Interviewer: The target is a cold shock domain-containing protein: MLSQRLALTEAVPWWSRARLGRRAVVSTSRRTASVPEGRIKKIIHDRGFGFVRADDGNEVFFHRTELSTVDFDALEEGQAVTFDVVNSPKGPRARNMKQTG

The starting antibody Fv, numbered sequentially along each chain, is: VH: DVQLQESGPSLVKPSQTLSLTCSVTGDSIIVQSWSWIRKFPGNRLEYMGYVTINGNTGYNPSLKSRISITRDTSKNQYYLDLNSVTTEDTATYYCANRNLEYWGQGTLVTVSA VL: DIVLTQSPATLSVTPGNSVSLSCRASQSVDEILHWYQQKSHESPRLLIKAADMRNSGIPSRFSGSGSGTDFTLSINSVETEDFGMYFCQQDFGNVLTFGGGTKLEIK

Designer: Every structure and effect on binding here is computed rather than measured.

Interviewer: The first trial combines heavy-chain Ile53Met with light-chain Ile32Val and Leu96Tyr. What happens?

Designer: Ile53 rests against target Asp71, Asp73 and Ala74, Ile32 meets His63, and Leu96 grazes Arg64. The trio is predicted to diminish binding greatly. No reliable pose emerges, so the cause is unclear.

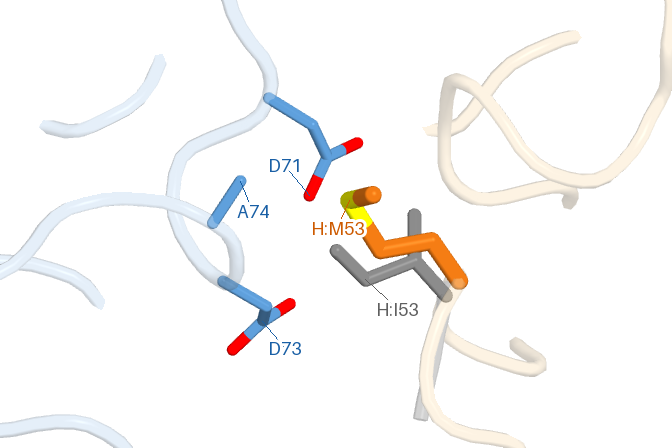
Heavy-chain Ile53Met beside target Asp71, Asp73 and Ala74, with the old side chain gray, the new orange and the target's residues blue. In every panel, a dashed line is a polar contact in that particular model; the discussion ignores those that don't recur across predictions.

Interviewer: What about light-chain Ala51Pro and Asp91Ser?

Designer: Ala51 has no steady contact, while Asp91 touches target His63 and forms a salt bridge with Arg64. Predicted binding is about unchanged, so the start remains the running best. In a shifted pose, Pro51 brushes target Arg95 and Ser91 keeps just the backbone hydrogen bond to His63. The salt bridge may be dispensable, or its loss offset.

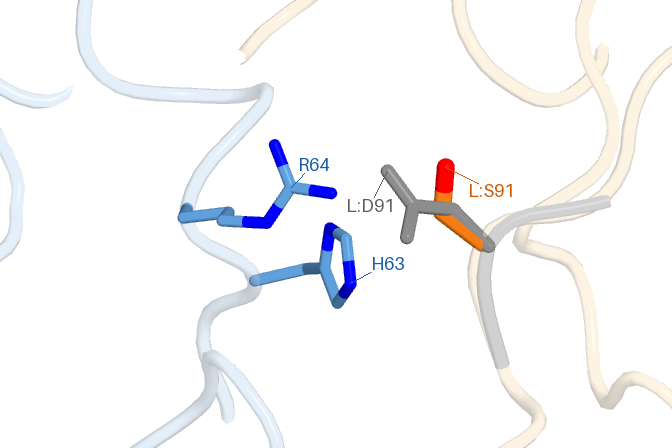
Light-chain Asp91Ser beside target His63 and Arg64.

Interviewer: And heavy-chain Val31Ser with Gln32Arg?

Designer: Both original residues skim target Asp71. The pair is predicted to boost binding and becomes the running best. The binder shifts, Ser31 brushes target Asp73, and Arg32 forms a salt bridge with Asp71. A positive charge plausibly suits this acidic patch, though neither substitution is isolated.

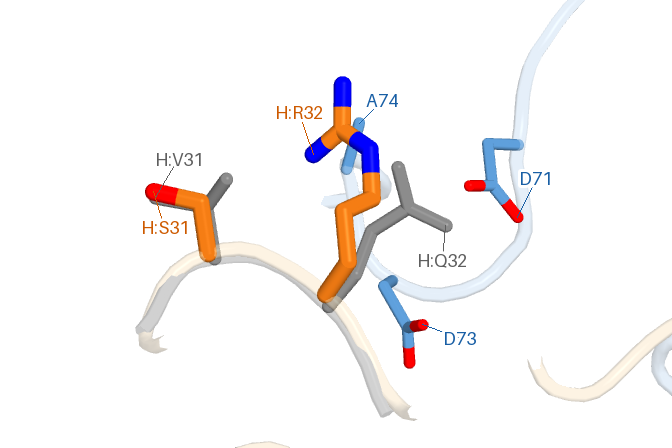
Heavy-chain Gln32Arg and Val31Ser near target Asp71, Asp73 and Ala74.

Interviewer: How do heavy-chain Ser31Tyr and Thr52Lys fare with light-chain Ile32Glu?

Designer: Ser31 grazes target Asp73, Thr52 hydrogen-bonds to Asp46, and Ile32 lies against Trp14, His63 and Glu66. This set is predicted to destabilize the complex severely and has no dependable pose. Glu32 might be repelled by target Glu66.

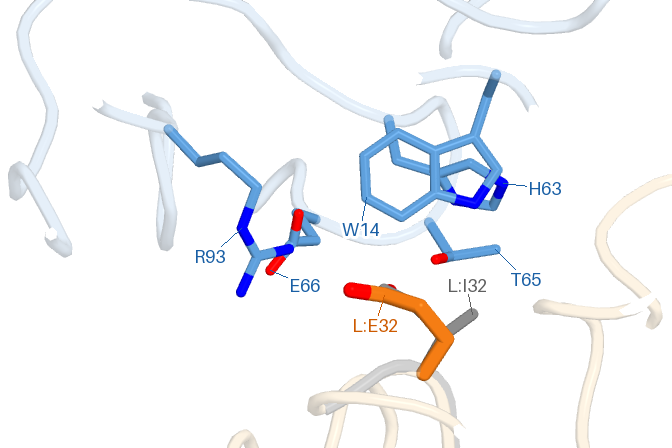
Light-chain Ile32Glu among target Trp14, His63 and Glu66.

Interviewer: What of heavy-chain Tyr50Ser with light-chain Asp30Thr and Phe92Val?

Designer: Tyr50 and Asp30 lightly touch target Asp46 and Arg93, respectively, and Phe92 leans on Trp14 and Trp15. Predicted binding diminishes sharply. Lost aromatic packing could contribute, but there is no trustworthy pose to check.

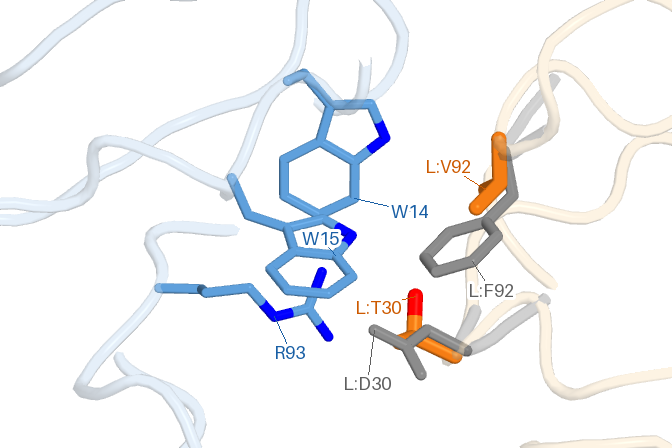
Light-chain Phe92Val and Asp30Thr with target Trp14, Trp15 and Arg93.

Interviewer: And heavy-chain Tyr50Arg with light-chain Glu31Gln and Asp91Glu?

Designer: Tyr50 skims target Asp46, while Glu31 and Asp91 form salt bridges with Arg93 and Arg64. The complex is predicted to be greatly destabilized, its pose uncertain. Gln31 lacks the charge for a salt bridge, and the longer Glu91 may fit poorly.

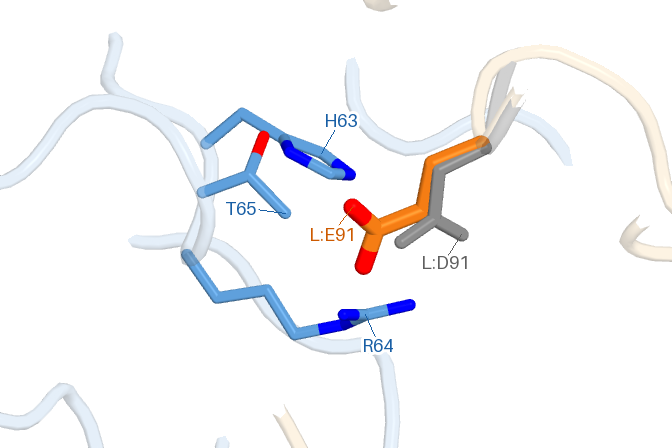
Light-chain Asp91Glu beside target His63, Arg64 and Thr65.

Interviewer: What follows from heavy-chain Ile29Val with light-chain Met53Glu and Asn94Pro?

Designer: Ile29 has no steady contact, Met53 lies against target Glu66, Arg95 and Asn96, and Asn94 brushes Val12 and Pro13. These substitutions are predicted to stabilize the complex, and all carry forward. Val29 and Pro94 make no lasting contact. Glu53 forms a salt bridge with target Arg95, perhaps outweighing repulsion from Glu66. The pose also shifts, and heavy-chain Arg32 trades its salt bridge for a hydrogen bond to the backbone of target Ser68.

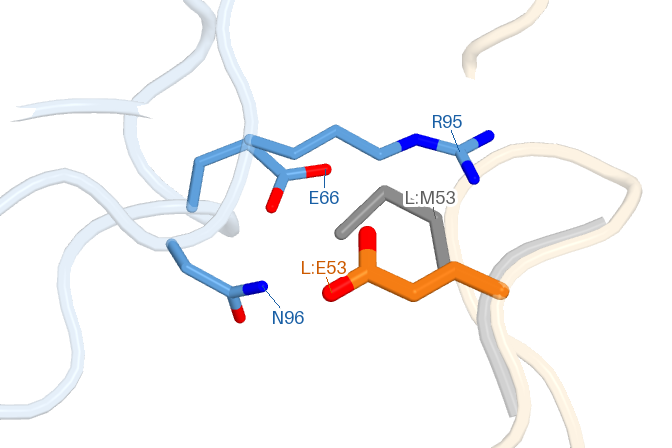
Light-chain Met53Glu beside target Glu66, Arg95 and Asn96.

Interviewer: How about heavy-chain Gly55Leu with light-chain Phe92Tyr?

Designer: Gly55 has no regular partner, and Phe92's backbone now hydrogen-bonds to target Arg47. Predicted binding holds level, and the running best stays. Leu55 finds no partner, while Tyr92 settles against target Pro13, possibly an even trade.

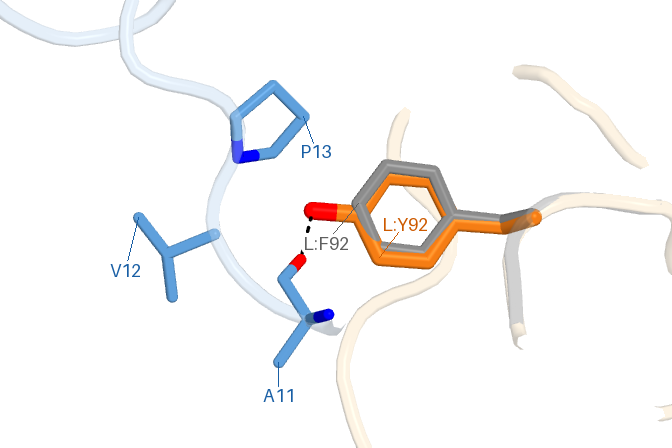
Light-chain Phe92Tyr near target Ala11, Val12 and Pro13.

Interviewer: And light-chain Phe92Tyr with heavy-chain Asn54Tyr?

Designer: Phe92 has that bond to target Arg47, and Asn54 grazes Asp73. This pairing is predicted to diminish binding greatly. The pose moves, with Tyr54 lying against target Asp73 and bonding to its backbone, and Tyr92 only brushing Arg47. Since Phe92Tyr is tolerated in the previous trial, suspicion falls on Tyr54, although its added contacts don't explain the loss.

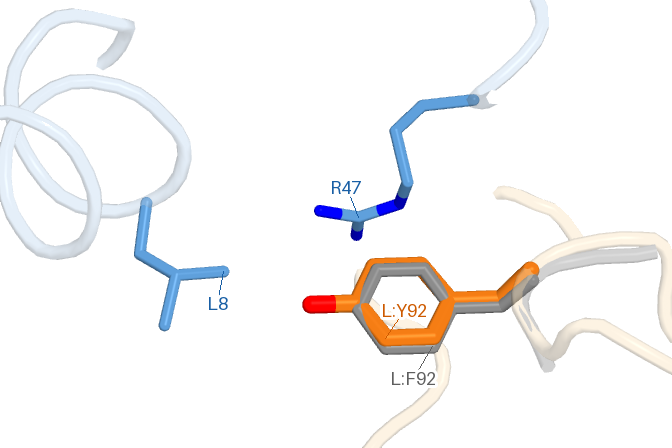
Light-chain Phe92Tyr near target Leu8 and Arg47.

Interviewer: What about heavy-chain Ile30Thr with light-chain Asn55Met and Val95Ile?

Designer: None of the old residues steadily touches the target. The combination is predicted to boost binding and becomes the running best. The new residues make no steady contact either, but the pose shifts: heavy-chain Asn99 now rests against target Arg64, and light-chain Lys49 forms a salt bridge with Glu66. The benefit is presumably indirect.

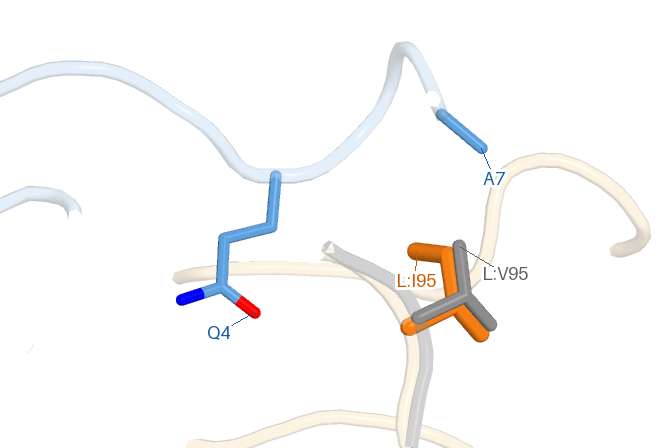
Light-chain Val95Ile with target Gln4 and Ala7.

Interviewer: How does heavy-chain Asn54Arg fare with light-chain Ile32Leu and Phe92Tyr?

Designer: Asn54 skims target Asp73, Ile32 meets His63, and Phe92 now lacks a steady partner. The set is predicted to destabilize the complex. In an altered pose, Arg54 bonds to the backbone of target Asp73, Leu32 still meets His63, and Tyr92 brushes Arg47 and Lys90. These contacts leave the decline unexplained.

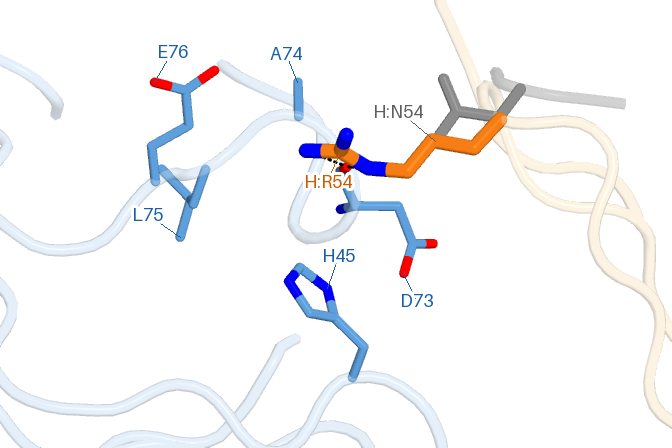
Heavy-chain Asn54Arg near target His45, Asp73 and Glu76.

Interviewer: And heavy-chain Thr52Trp with light-chain Ile32Tyr and Pro94Lys?

Designer: Thr52 sits against target Asp73 and Ile32 against His63, while Pro94 has no regular contact. Binding is predicted to diminish steeply, with no credible pose. The aromatic rings may be too bulky for these sites.

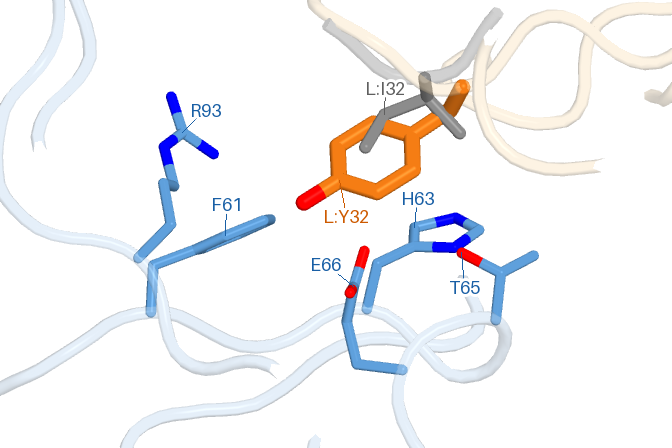
Light-chain Ile32Tyr among target Phe61, His63 and Arg93.

Interviewer: What of heavy-chain Asn99Val with light-chain His34Leu and Asp52Leu?

Designer: Asn99 hydrogen-bonds to target Arg64 and Leu67, His34 rests on Thr65, and Asp52 pairs with Arg95. The prediction is a greatly destabilized complex. Val99 keeps the packing without the hydrogen bonds, Leu34 only skims target Thr65, and Leu52 loses contact. Heavy-chain Arg98 also loses its salt bridge to target Asp73. Hydrophobic side chains probably cannot replace this polar network.

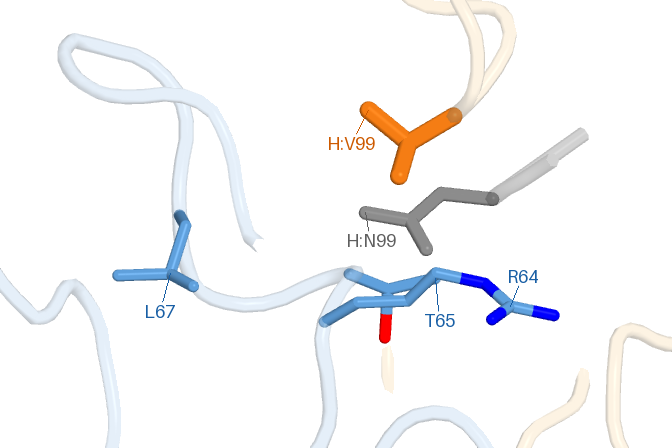
Heavy-chain Asn99Val beside target Arg64, Thr65 and Leu67.

Interviewer: How about light-chain Phe92Tyr and Gly93Gln?

Designer: Neither old residue has a steady partner. Predicted binding is essentially the same, so the running best stands. Tyr92 grazes target Arg47 and Lys90, and Gln93 adds no contact. Heavy-chain Asn99 loses its bonds to the target backbone as the pose shifts, so those particular bonds may be expendable.

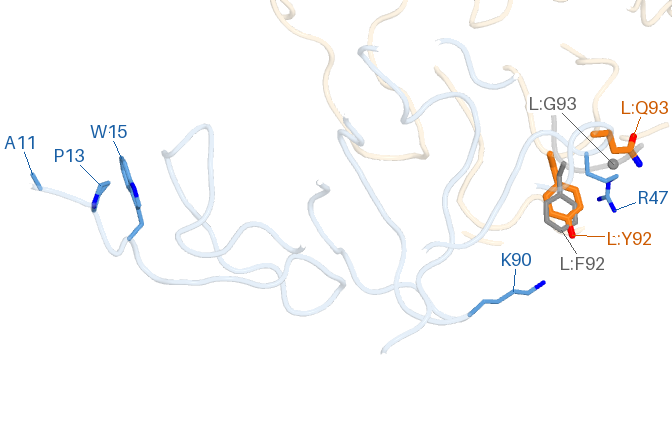
Light-chain Phe92Tyr and Gly93Gln near target Trp15, Arg47 and Lys90.

Interviewer: And heavy-chain Arg32Leu with light-chain Ala50Lys and Asp52Tyr?

Designer: Arg32 brushes target Ser68 and Asp71. Ala50's backbone and Asp52's charge both hold target Arg95. These changes are predicted to diminish binding greatly. Lys50 bonds to target Thr65 and pairs with Glu66, but Tyr52 merely skims Arg95, as Leu32 does Asp71. Losing the acid at light-chain 52 may matter, even though light-chain Glu31 picks up Arg95 in the shifted pose.

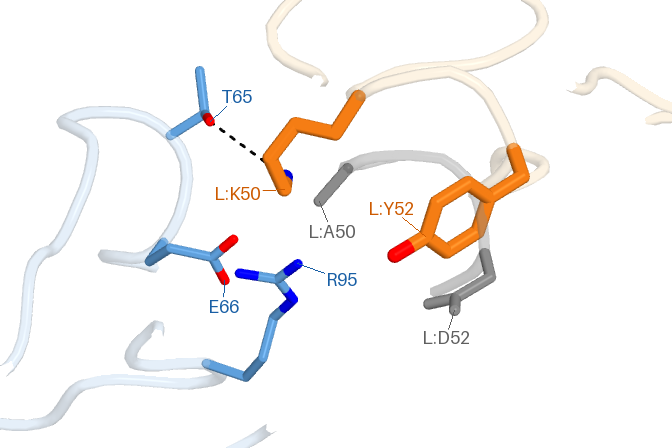
Light-chain Ala50Lys and Asp52Tyr beside target Thr65, Glu66 and Arg95.

Interviewer: What does heavy-chain Ser33Asn do with light-chain Ile32Leu and Phe92Tyr?

Designer: Ser33 hydrogen-bonds to target Asp71 through backbone and side chain, Ile32 meets His63, and Phe92 has no steady contact. The trio is predicted to destabilize the complex severely, leaving no reliable pose. Both light-chain substitutions appear earlier with a milder loss, which suggests the larger asparagine fits poorly where serine's hydroxyl sits.

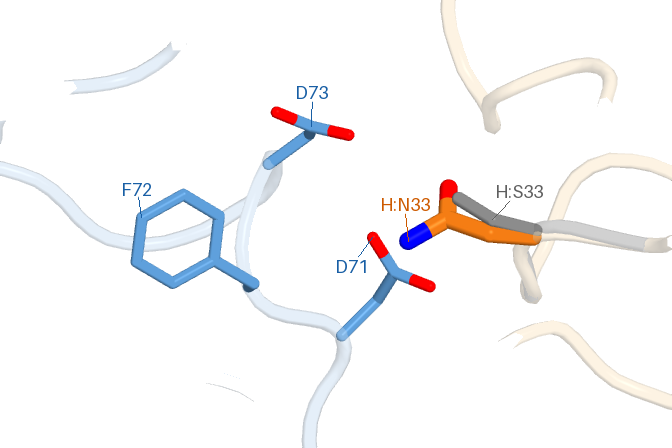
Heavy-chain Ser33Asn beside target Asp71, Phe72 and Asp73.

Interviewer: What about heavy-chain Glu101Thr with light-chain Glu53Tyr and Gly93Gln?

Designer: Glu101 grazes target Thr65 and Ser68, Glu53 pairs with Arg95, and Gly93 lacks a partner. Predicted binding is greatly diminished, and the pose is uncertain. Removing Glu53's salt bridge is a plausible cause, though not isolated.

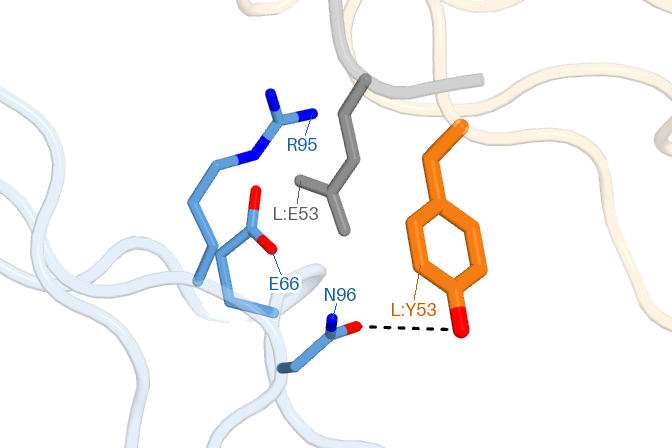
Light-chain Glu53Tyr beside target Glu66, Arg95 and Asn96.

Interviewer: And heavy-chain Asn54Tyr with light-chain Phe92Tyr and Gly93Thr?

Designer: Of these, only Asn54 touches the target, lightly, at Asp73. The set is predicted to diminish binding. Tyr54 lies against target Asp73 and bonds to its backbone, Tyr92 brushes Arg47, and Thr93 finds no partner. Heavy-chain Arg98 loses its salt bridge to Asp73, so bulk at heavy-chain 54 may nudge the binder into a poorer pose.

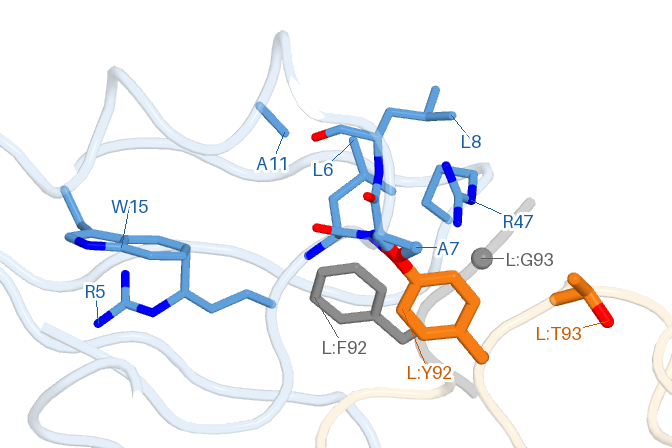
Light-chain Phe92Tyr and Gly93Thr near target Leu8, Trp15 and Arg47.

Interviewer: Which design is best overall?

Designer: The one carrying heavy-chain Ile29Val, Ile30Thr, Val31Ser and Gln32Arg with light-chain Met53Glu, Asn55Met, Asn94Pro and Val95Ile. Together they are predicted to boost binding greatly over the start, with moderate confidence in the modelled interface.

Its sequence is: VH: DVQLQESGPSLVKPSQTLSLTCSVTGDSVTSRSWSWIRKFPGNRLEYMGYVTINGNTGYNPSLKSRISITRDTSKNQYYLDLNSVTTEDTATYYCANRNLEYWGQGTLVTVSA VL: DIVLTQSPATLSVTPGNSVSLSCRASQSVDEILHWYQQKSHESPRLLIKAADERMSGIPSRFSGSGSGTDFTLSINSVETEDFGMYFCQQDFGPILTFGGGTKLEIK

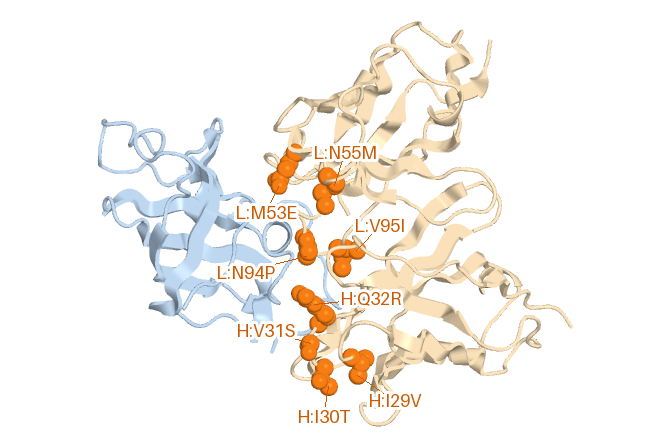
The final complex, with the target pale blue, the binder pale orange and side chains that differ from the start as orange spheres.

Interviewer: What does this target want from a binder?

Designer: The predictions favor a polar, charge-matched surface. Light-chain acids meet the target's basic residues: Asp30 faces Lys90 and Arg93, Glu31 faces Arg93, and Asp52 and Glu53 face Arg95. Light-chain Lys49 answers target Glu66, while Ile32 and His34 of that chain supply packing against His63 and Thr65. Light-chain Asp91 pairs with target Arg64, though serine appears tolerated there.

On the heavy chain, they favor a small hydrogen-bonding Ser33 at target Asp71, compact Thr52 and hydrophobic Ile53 against Asp73, positive Arg98 paired with that same acid, and polar Asn99 at Arg64.

They disfavor replacing the acids around target Arg95 with hydrophobic or aromatic residues, enlarging heavy-chain 33, 52 or 54, and changing light-chain Ile32. Because the substitutions come in groups, each of these preferences is an inference.